Q: What are the target and the starting design?

A: The target is a bacterial secondary thiamine-phosphate synthase enzyme: MEYLLKTKQEQEFIDITALVRETVRKNNVKDGMAVIFIPHTTAGVTINENADPDVVEDILAGLNKAFPRQNGYLHIEGNSHAHIKASLMGSSCNVIIENRELKLGTWQGIYFCEFDGPRNRKVYIKVFRYI

The binder is an antibody Fv, numbered sequentially along each chain: VH: EVKLEESGGGLVQPGGSMKLSCAASGFTFKSREMDWVRQSPEKGLEWVAEIDDPESGGAIHYAESVKGRFTVSRDDSKSSVYLQMNSLRAEDTGIYYCSGANELYWGQGTLVTVSA VL: QVVLTQSPGIMSASPGEKVTITCSASSSVFNFYWFQQKPGTSPKLWIYSTSKLASGVPARFRGSGSGTSYSLTISRMEAEDAATYYCQQLQSYPLTFGGGTKLEIK

Computed backbone of the complex, before any changes:
């Protein structure tokens, strides 16, 4: 399934855990795997704490310190920091489905990570059932 | 300062054609999607069309009510987006807004009146 | 298509009153958006991603909700808050708006 995310900030994390759960429900999968793929070079996906919003703020602050917008980069578009940050998050993640539930830890959520917004972004969620 | 300025509205007869333009400044136009949204007393705000930036693949979407009659386009060298409206109907009457960067920015609107 | 139904269509509030405007969706949506429009002006993004305030929006505004039920709340009404408010979903094409809620000051 392909989903549209319309981002509103230059950098933001969007908790898509509910979207992944809904996709699993719609496909009626008891046991299997959900694959989340981000088809963008300046956005990514990661699994991290979604209970305390300060965690996301601290992640962005740390990434901005390590990879500032200006740093003598060669890319003419001027967004090399976003390409680096997206590469560090990764473009996909896999989550085990068991008894119709995502096998996430208590504090884990699935984040879409925007580094060069606001933009229209795609998220692919494929659900595979065990035979 | 972000500015979106629509032009090209006016009075047109049913079945006629009209082209709207929107000039943008103050943001990186070529890397942002642009939308047309219209407003009438009967329907309120109604999304009309969207054109994505070329780097994102340039996808185009239309509201069902205008599909086949309206064509959205963009010229990134002029930082402009256009709406070609054909086979106009009375229900197309309204204020047409140009909107960009996922509806973060809005123009002031241009009035289109379709009347015999 | 996802149909959005706003309630109420028109309401009045005195300065300092709490205001709640609701929007219901015909099917579950992931995120929700609100716009403010004053007479003779274009709409302005007011709340995005259900609960995040757009730049320049006063802290007395709050967005909340999930699934098919969403709301915009003003903790203390001020005269400048008199406007029409529209909800919007951006999850699927066609993108759709609610019918609007005209909020008047007493």

All structures and binding changes here are computed, not measured.

Q: How does it sit?

A: The heavy chain meets the target's G117 to N120 and reaches K6 and K8. The light chain also touches those lysines, along with L4, Q9 and a hydrophobic patch. This design is the first reference for comparisons.

Q: Heavy-chain D52 rests against the target's N120, and light-chain Y48 lies along K8 and hydrogen-bonds to Q9. Does predicted binding rise with D52Y and Y48R?

A: No, it falls sharply, leaving no reliable pose. Tyrosine may crowd N120, and arginine may repel K8.

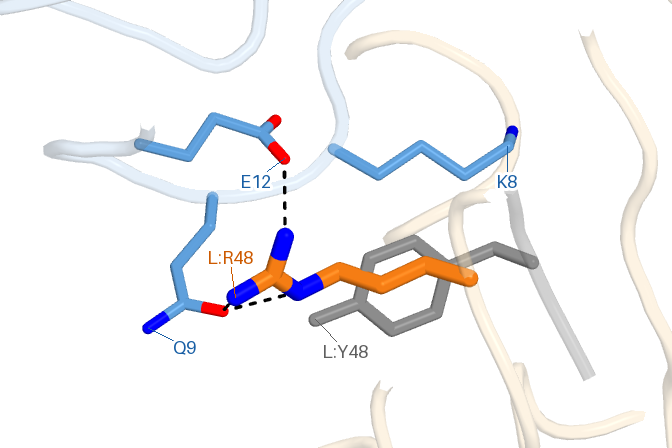
Light-chain Y48R near K8, Q9 and E12, with the old side chain gray, the new orange and target residues blue. The close-ups each come from a single predicted structure, whose polar contacts are dashed; the discussion ignores those that don't recur across predictions.

Q: At the same positions, is heavy-chain D52F with light-chain Y48L predicted to bind more strongly or more weakly?

A: Far more weakly, again without a dependable pose. Both variants put a ring at heavy-chain 52 and remove the light-chain tyrosine, so either change could be responsible.

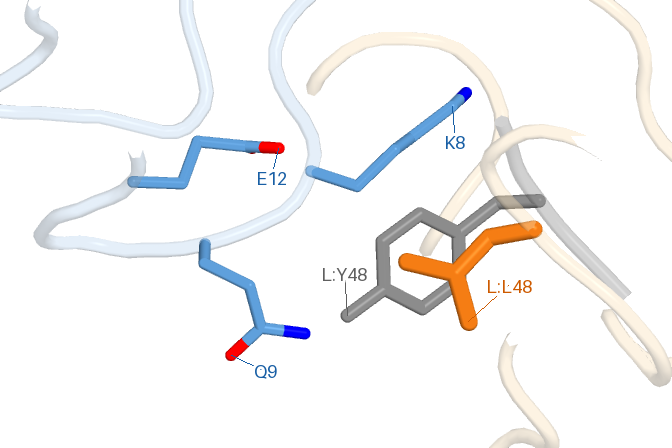
Light-chain Y48L, laid onto the earlier design's pose, near the target's K8, Q9 and E12.

Q: Heavy-chain S31 grazes the target's R119. How does S31H look for predicted binding?

A: Essentially unchanged. Histidine hydrogen-bonds to E77, and its backbone to R119, but heavy-chain S56 loses its bond to R119, perhaps offsetting the gain.

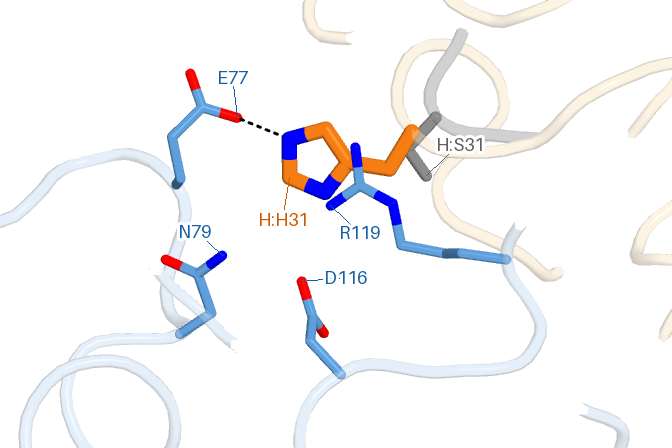
Heavy-chain S31H with the target's E77, N79, D116 and R119.

Q: Heavy-chain A101 brushes the target's P118, while N102 nestles against K6 and K8 and hydrogen-bonds with T7, K8 and R119. Is A101E with N102Q better, worse or equivalent?

A: Worse, by prediction. Both new residues touch P118 and glutamine bonds to N120, but the T7 bond disappears, as does light-chain L45's contact with K8. The longer side chains may fit less neatly.

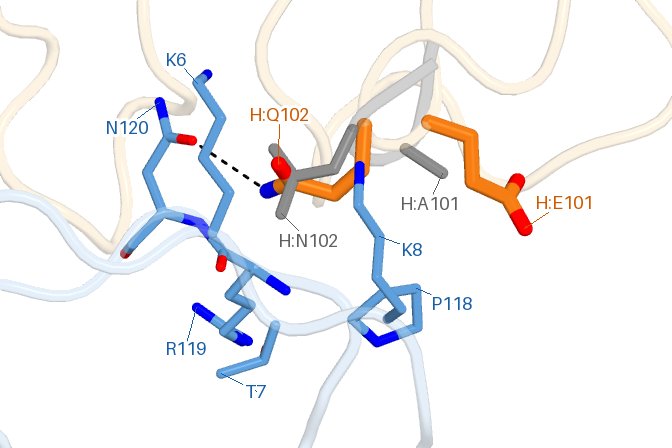
Heavy-chain N102Q and A101E with the target's K6, T7, K8 and P118 to N120.

Q: Heavy-chain E50 forms a salt bridge with the target's K6 and a hydrogen bond with N120. Does E50R hold on more tightly?

A: Seemingly not; its predicted grip loosens drastically, and no trustworthy pose emerges. Arginine probably replaces attraction to K6 with repulsion and bulk.

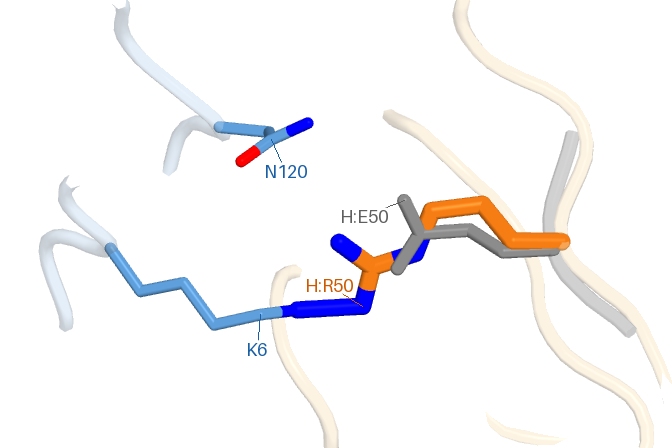
Heavy-chain E50R beside the target's K6 and N120.

Q: Light-chain F30 covers the target's L5, I14, I16 and L19, and Y93 touches L4. Is F30D with Y93L a gain or a loss?

A: A large predicted loss, with the pose left uncertain. Putting a charge against that hydrophobic patch is the likely cost, though Y93L may contribute.

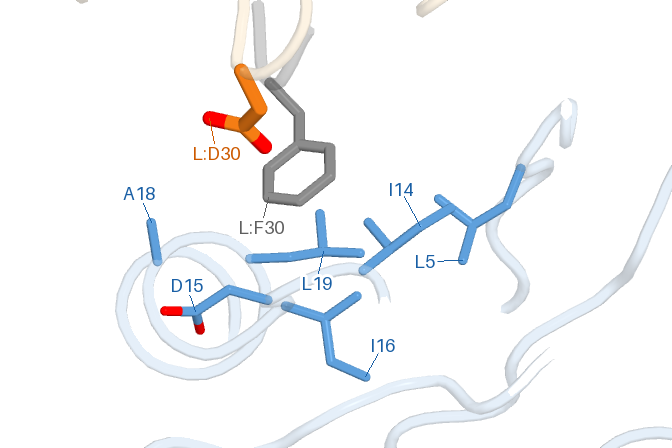
Light-chain F30D with the target's L5, I14, D15, I16, A18 and L19.

Q: Light-chain Q91 skims the target's L4, where Y93 rests. Does predicted binding rise with Q91W and Y93W?

A: No, it stays flat. W91 reaches Y3 and L19, W93 keeps L4, and light-chain Y33 bonds to K6's backbone. The rings seem to fit, but why the extra contacts bring nothing is unclear.

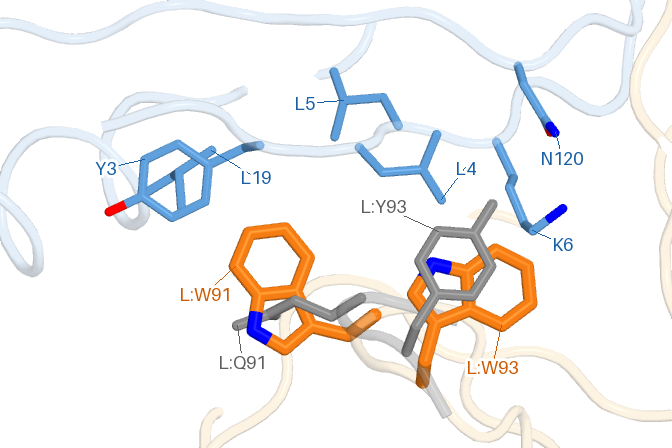
Light-chain Y93W and Q91W with the target's Y3 to K6, L19 and N120.

Q: Light-chain S28 only just reaches the target's E22. Is S28I stronger or weaker than the reference?

A: Neither, in the prediction. Isoleucine makes the same glancing contact, suggesting a peripheral position.

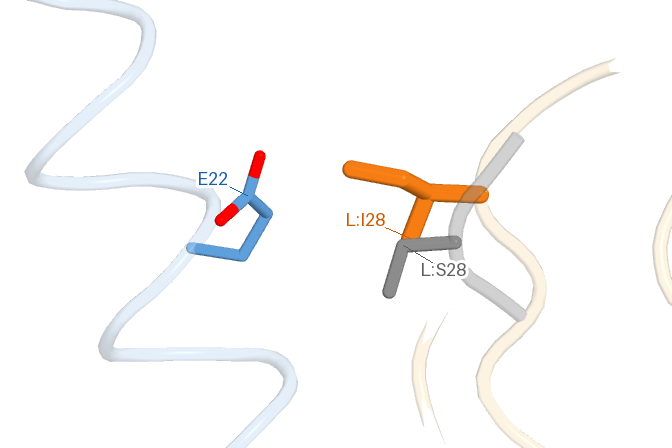
Light-chain S28I near the target's E22.

Q: Heavy-chain R32 lies against the target's P118 and bonds to the G117 and P118 backbone, despite R119's like charge nearby. Heavy-chain L104 grazes P118. How do R32I and L104T look?

A: Poor; predicted binding deteriorates. I32 hardly reaches P118, T104 only brushes K8, and heavy-chain D53 and S56 release R119. Arginine's backbone bonds plausibly anchor this loop, although the swaps are not separated.

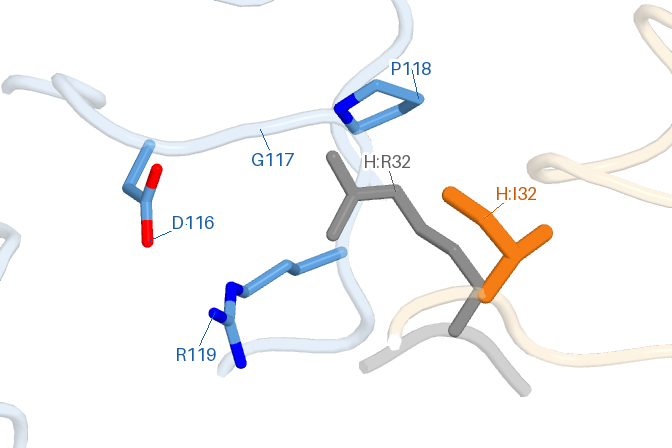
Heavy-chain R32I with the target's D116 to R119.

Q: Heavy-chain E33 touches the target's N120, and light-chain Y33 touches K8. Is heavy-chain E33H with light-chain Y33Q better, worse or equivalent?

A: Equivalent, as modelled. Histidine hydrogen-bonds to K6 and N120, and glutamine to K8, while heavy-chain S56 loses R119. The new bonds may merely replace those these polar groups would make with water.

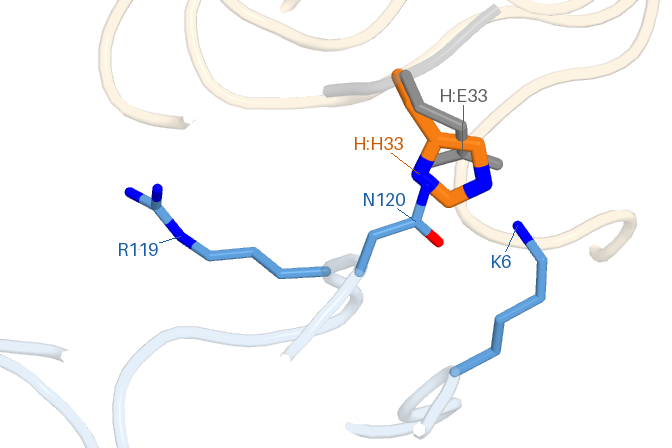
Heavy-chain E33H with the target's K6, R119 and N120.

Q: Light-chain L90 sits against the target's K6. Does L90E hold on more tightly?

A: Seemingly yes; predicted binding improves, and this variant becomes the reference. Glutamate keeps the K6 contact and adds a salt bridge to K8, so an acid appears well suited beside the two lysines.

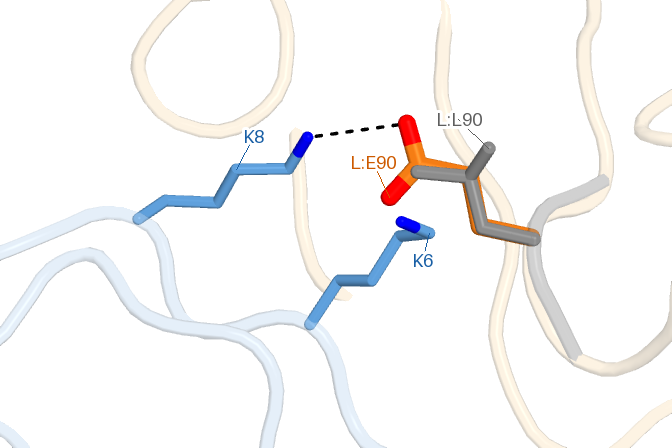
Light-chain L90E with the target's K6 and K8.

Q: Heavy-chain S56 starts out hydrogen-bonded to the target's R119, and light-chain A54 has no lasting contact. Is S56N with A54M a gain or a loss?

A: A predicted gain, and both carry forward into the reference. Asparagine bonds to N120's backbone, while methionine grazes Q9. In the heavy chain, S31's backbone gains R119 and L104 meets K8, though E55 loses its R119 salt bridge. The new backbone bonds may help, but neither swap can be credited alone.

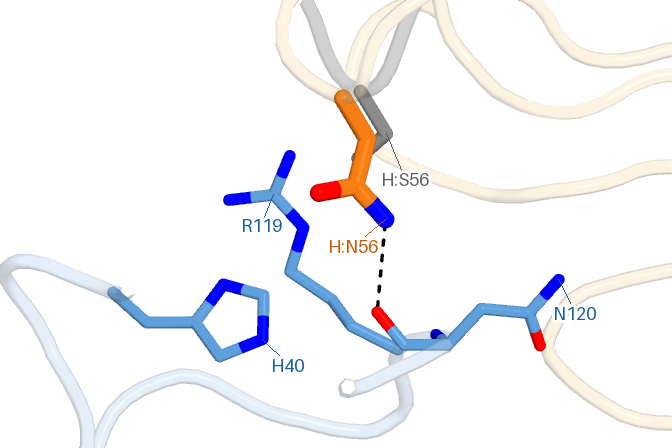
Heavy-chain S56N with the target's H40, R119 and N120.

Q: Heavy-chain E50 holds the target's K6 and N120, and L104 now touches K8 and P118. Does predicted binding rise with E50W and L104A?

A: No, it falls steeply. Tryptophan leans on N120 without replacing the salt bridge, alanine loses steady contact, and light-chain Y93 loses a hydrogen bond to K6. Taken with E50R, this suggests that K6 needs its acidic partner.

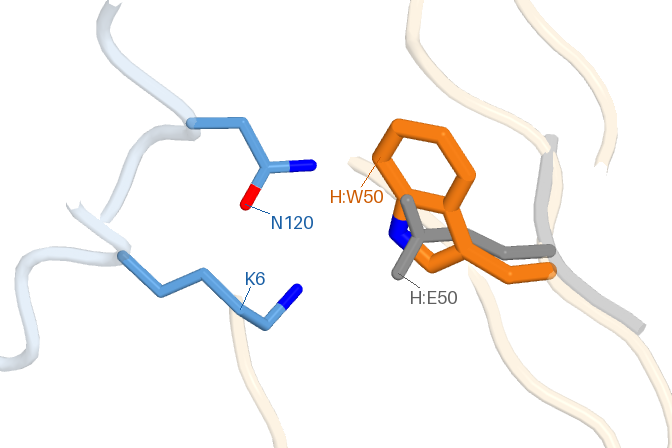
Heavy-chain E50W beside the target's K6 and N120.

Q: Heavy-chain E33 rests on the target's N120, and L104 on K8 and P118. Is E33P with L104V stronger or weaker?

A: Stronger, by prediction, so both join the reference. Each keeps its contacts. Meanwhile heavy-chain R32 adds a bond to D116's backbone, D52 bonds to N120, and A101 settles against P118. Proline may stiffen its loop and valine may let neighbours approach, but their shares are unknown.

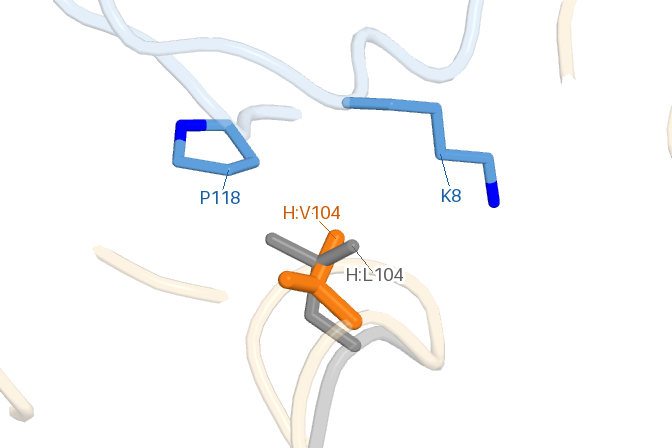
Heavy-chain L104V with the target's K8 and P118.

Q: With heavy-chain A101 now against the target's P118, how does A101G look?

A: Unremarkable, with predicted binding unchanged. Glycine only brushes T7 and P118, and heavy-chain V104 slips off P118, so that packing seems to contribute little.

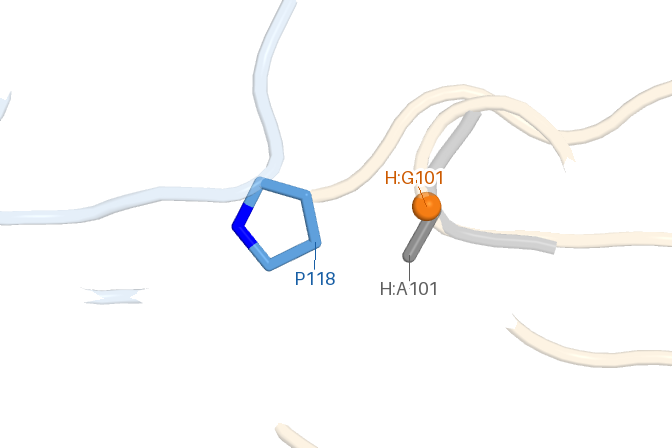
Heavy-chain A101G beside the target's P118.

Q: Heavy-chain D53 forms a salt bridge with the target's R119. Is D53E better, worse or equivalent?

A: Predicted to be equivalent. The bridge survives, although heavy-chain S31 loses its backbone bond to R119. Either acid apparently reaches the flexible arginine.

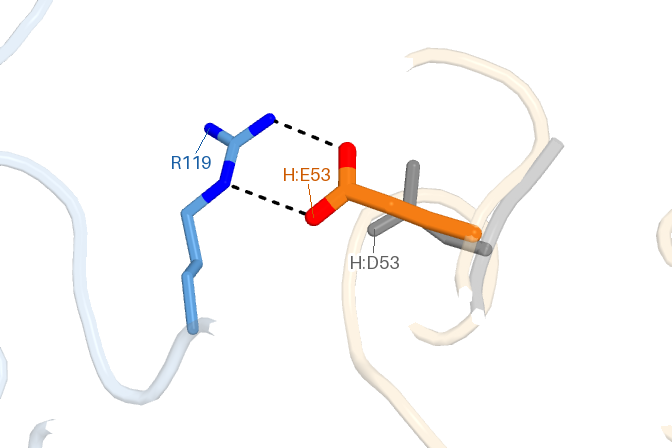
Heavy-chain D53E beside the target's R119.

Q: Light-chain M54 grazes the target's Q9, and E90 touches K6 and pairs with K8. Does M54W with E90R hold on more tightly?

A: Seemingly not; the predicted grip is far weaker. Tryptophan lies against K8 and Q9, arginine brings positive charge close to K8, and heavy-chain E103 loses its salt bridge to that lysine. Repulsion would fit the earlier benefit of L90E, though tryptophan may also interfere.

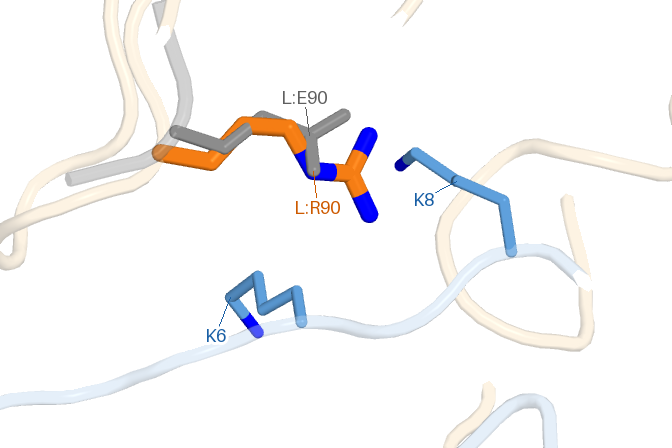
Light-chain E90R with the target's K6 and K8.

Q: Which design comes out best?

A: The one carrying heavy-chain E33P, S56N and L104V with light-chain A54M and L90E. It has a confidently modelled interface and far better predicted binding than the start: VH: EVKLEESGGGLVQPGGSMKLSCAASGFTFKSRPMDWVRQSPEKGLEWVAEIDDPENGGAIHYAESVKGRFTVSRDDSKSSVYLQMNSLRAEDTGIYYCSGANEVYWGQGTLVTVSA VL: QVVLTQSPGIMSASPGEKVTITCSASSSVFNFYWFQQKPGTSPKLWIYSTSKLMSGVPARFRGSGSGTSYSLTISRMEAEDAATYYCQQEQSYPLTFGGGTKLEIK

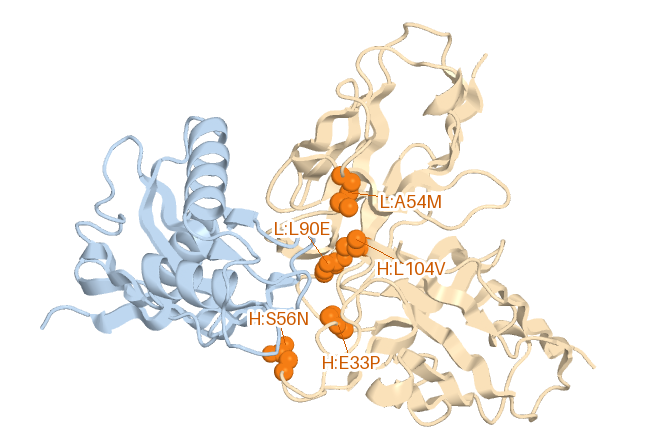
The final complex, with the target pale blue, the binder pale orange and changed side chains as orange spheres.

Q: What does this target want from a binder?

A: The predictions favor acids facing its positive residues: heavy-chain E50 at K6, light-chain E90 and heavy-chain E103 at K8, and either acid at heavy-chain 53 for R119. They also favor hydrogen bonds to the target's backbone, from heavy-chain R32, N56 and N102.

Mostly on the evidence of paired swaps, they support aromatic light-chain F30 on the hydrophobic patch and Y48 along K8 and Q9, with compact heavy-chain P33 and D52 at N120 and V104 between K8 and P118. They argue against arginine near the lysines, charge on the hydrophobic patch, and large rings at heavy-chain 50 or 52. Extra contacts alone often leave predicted binding unchanged.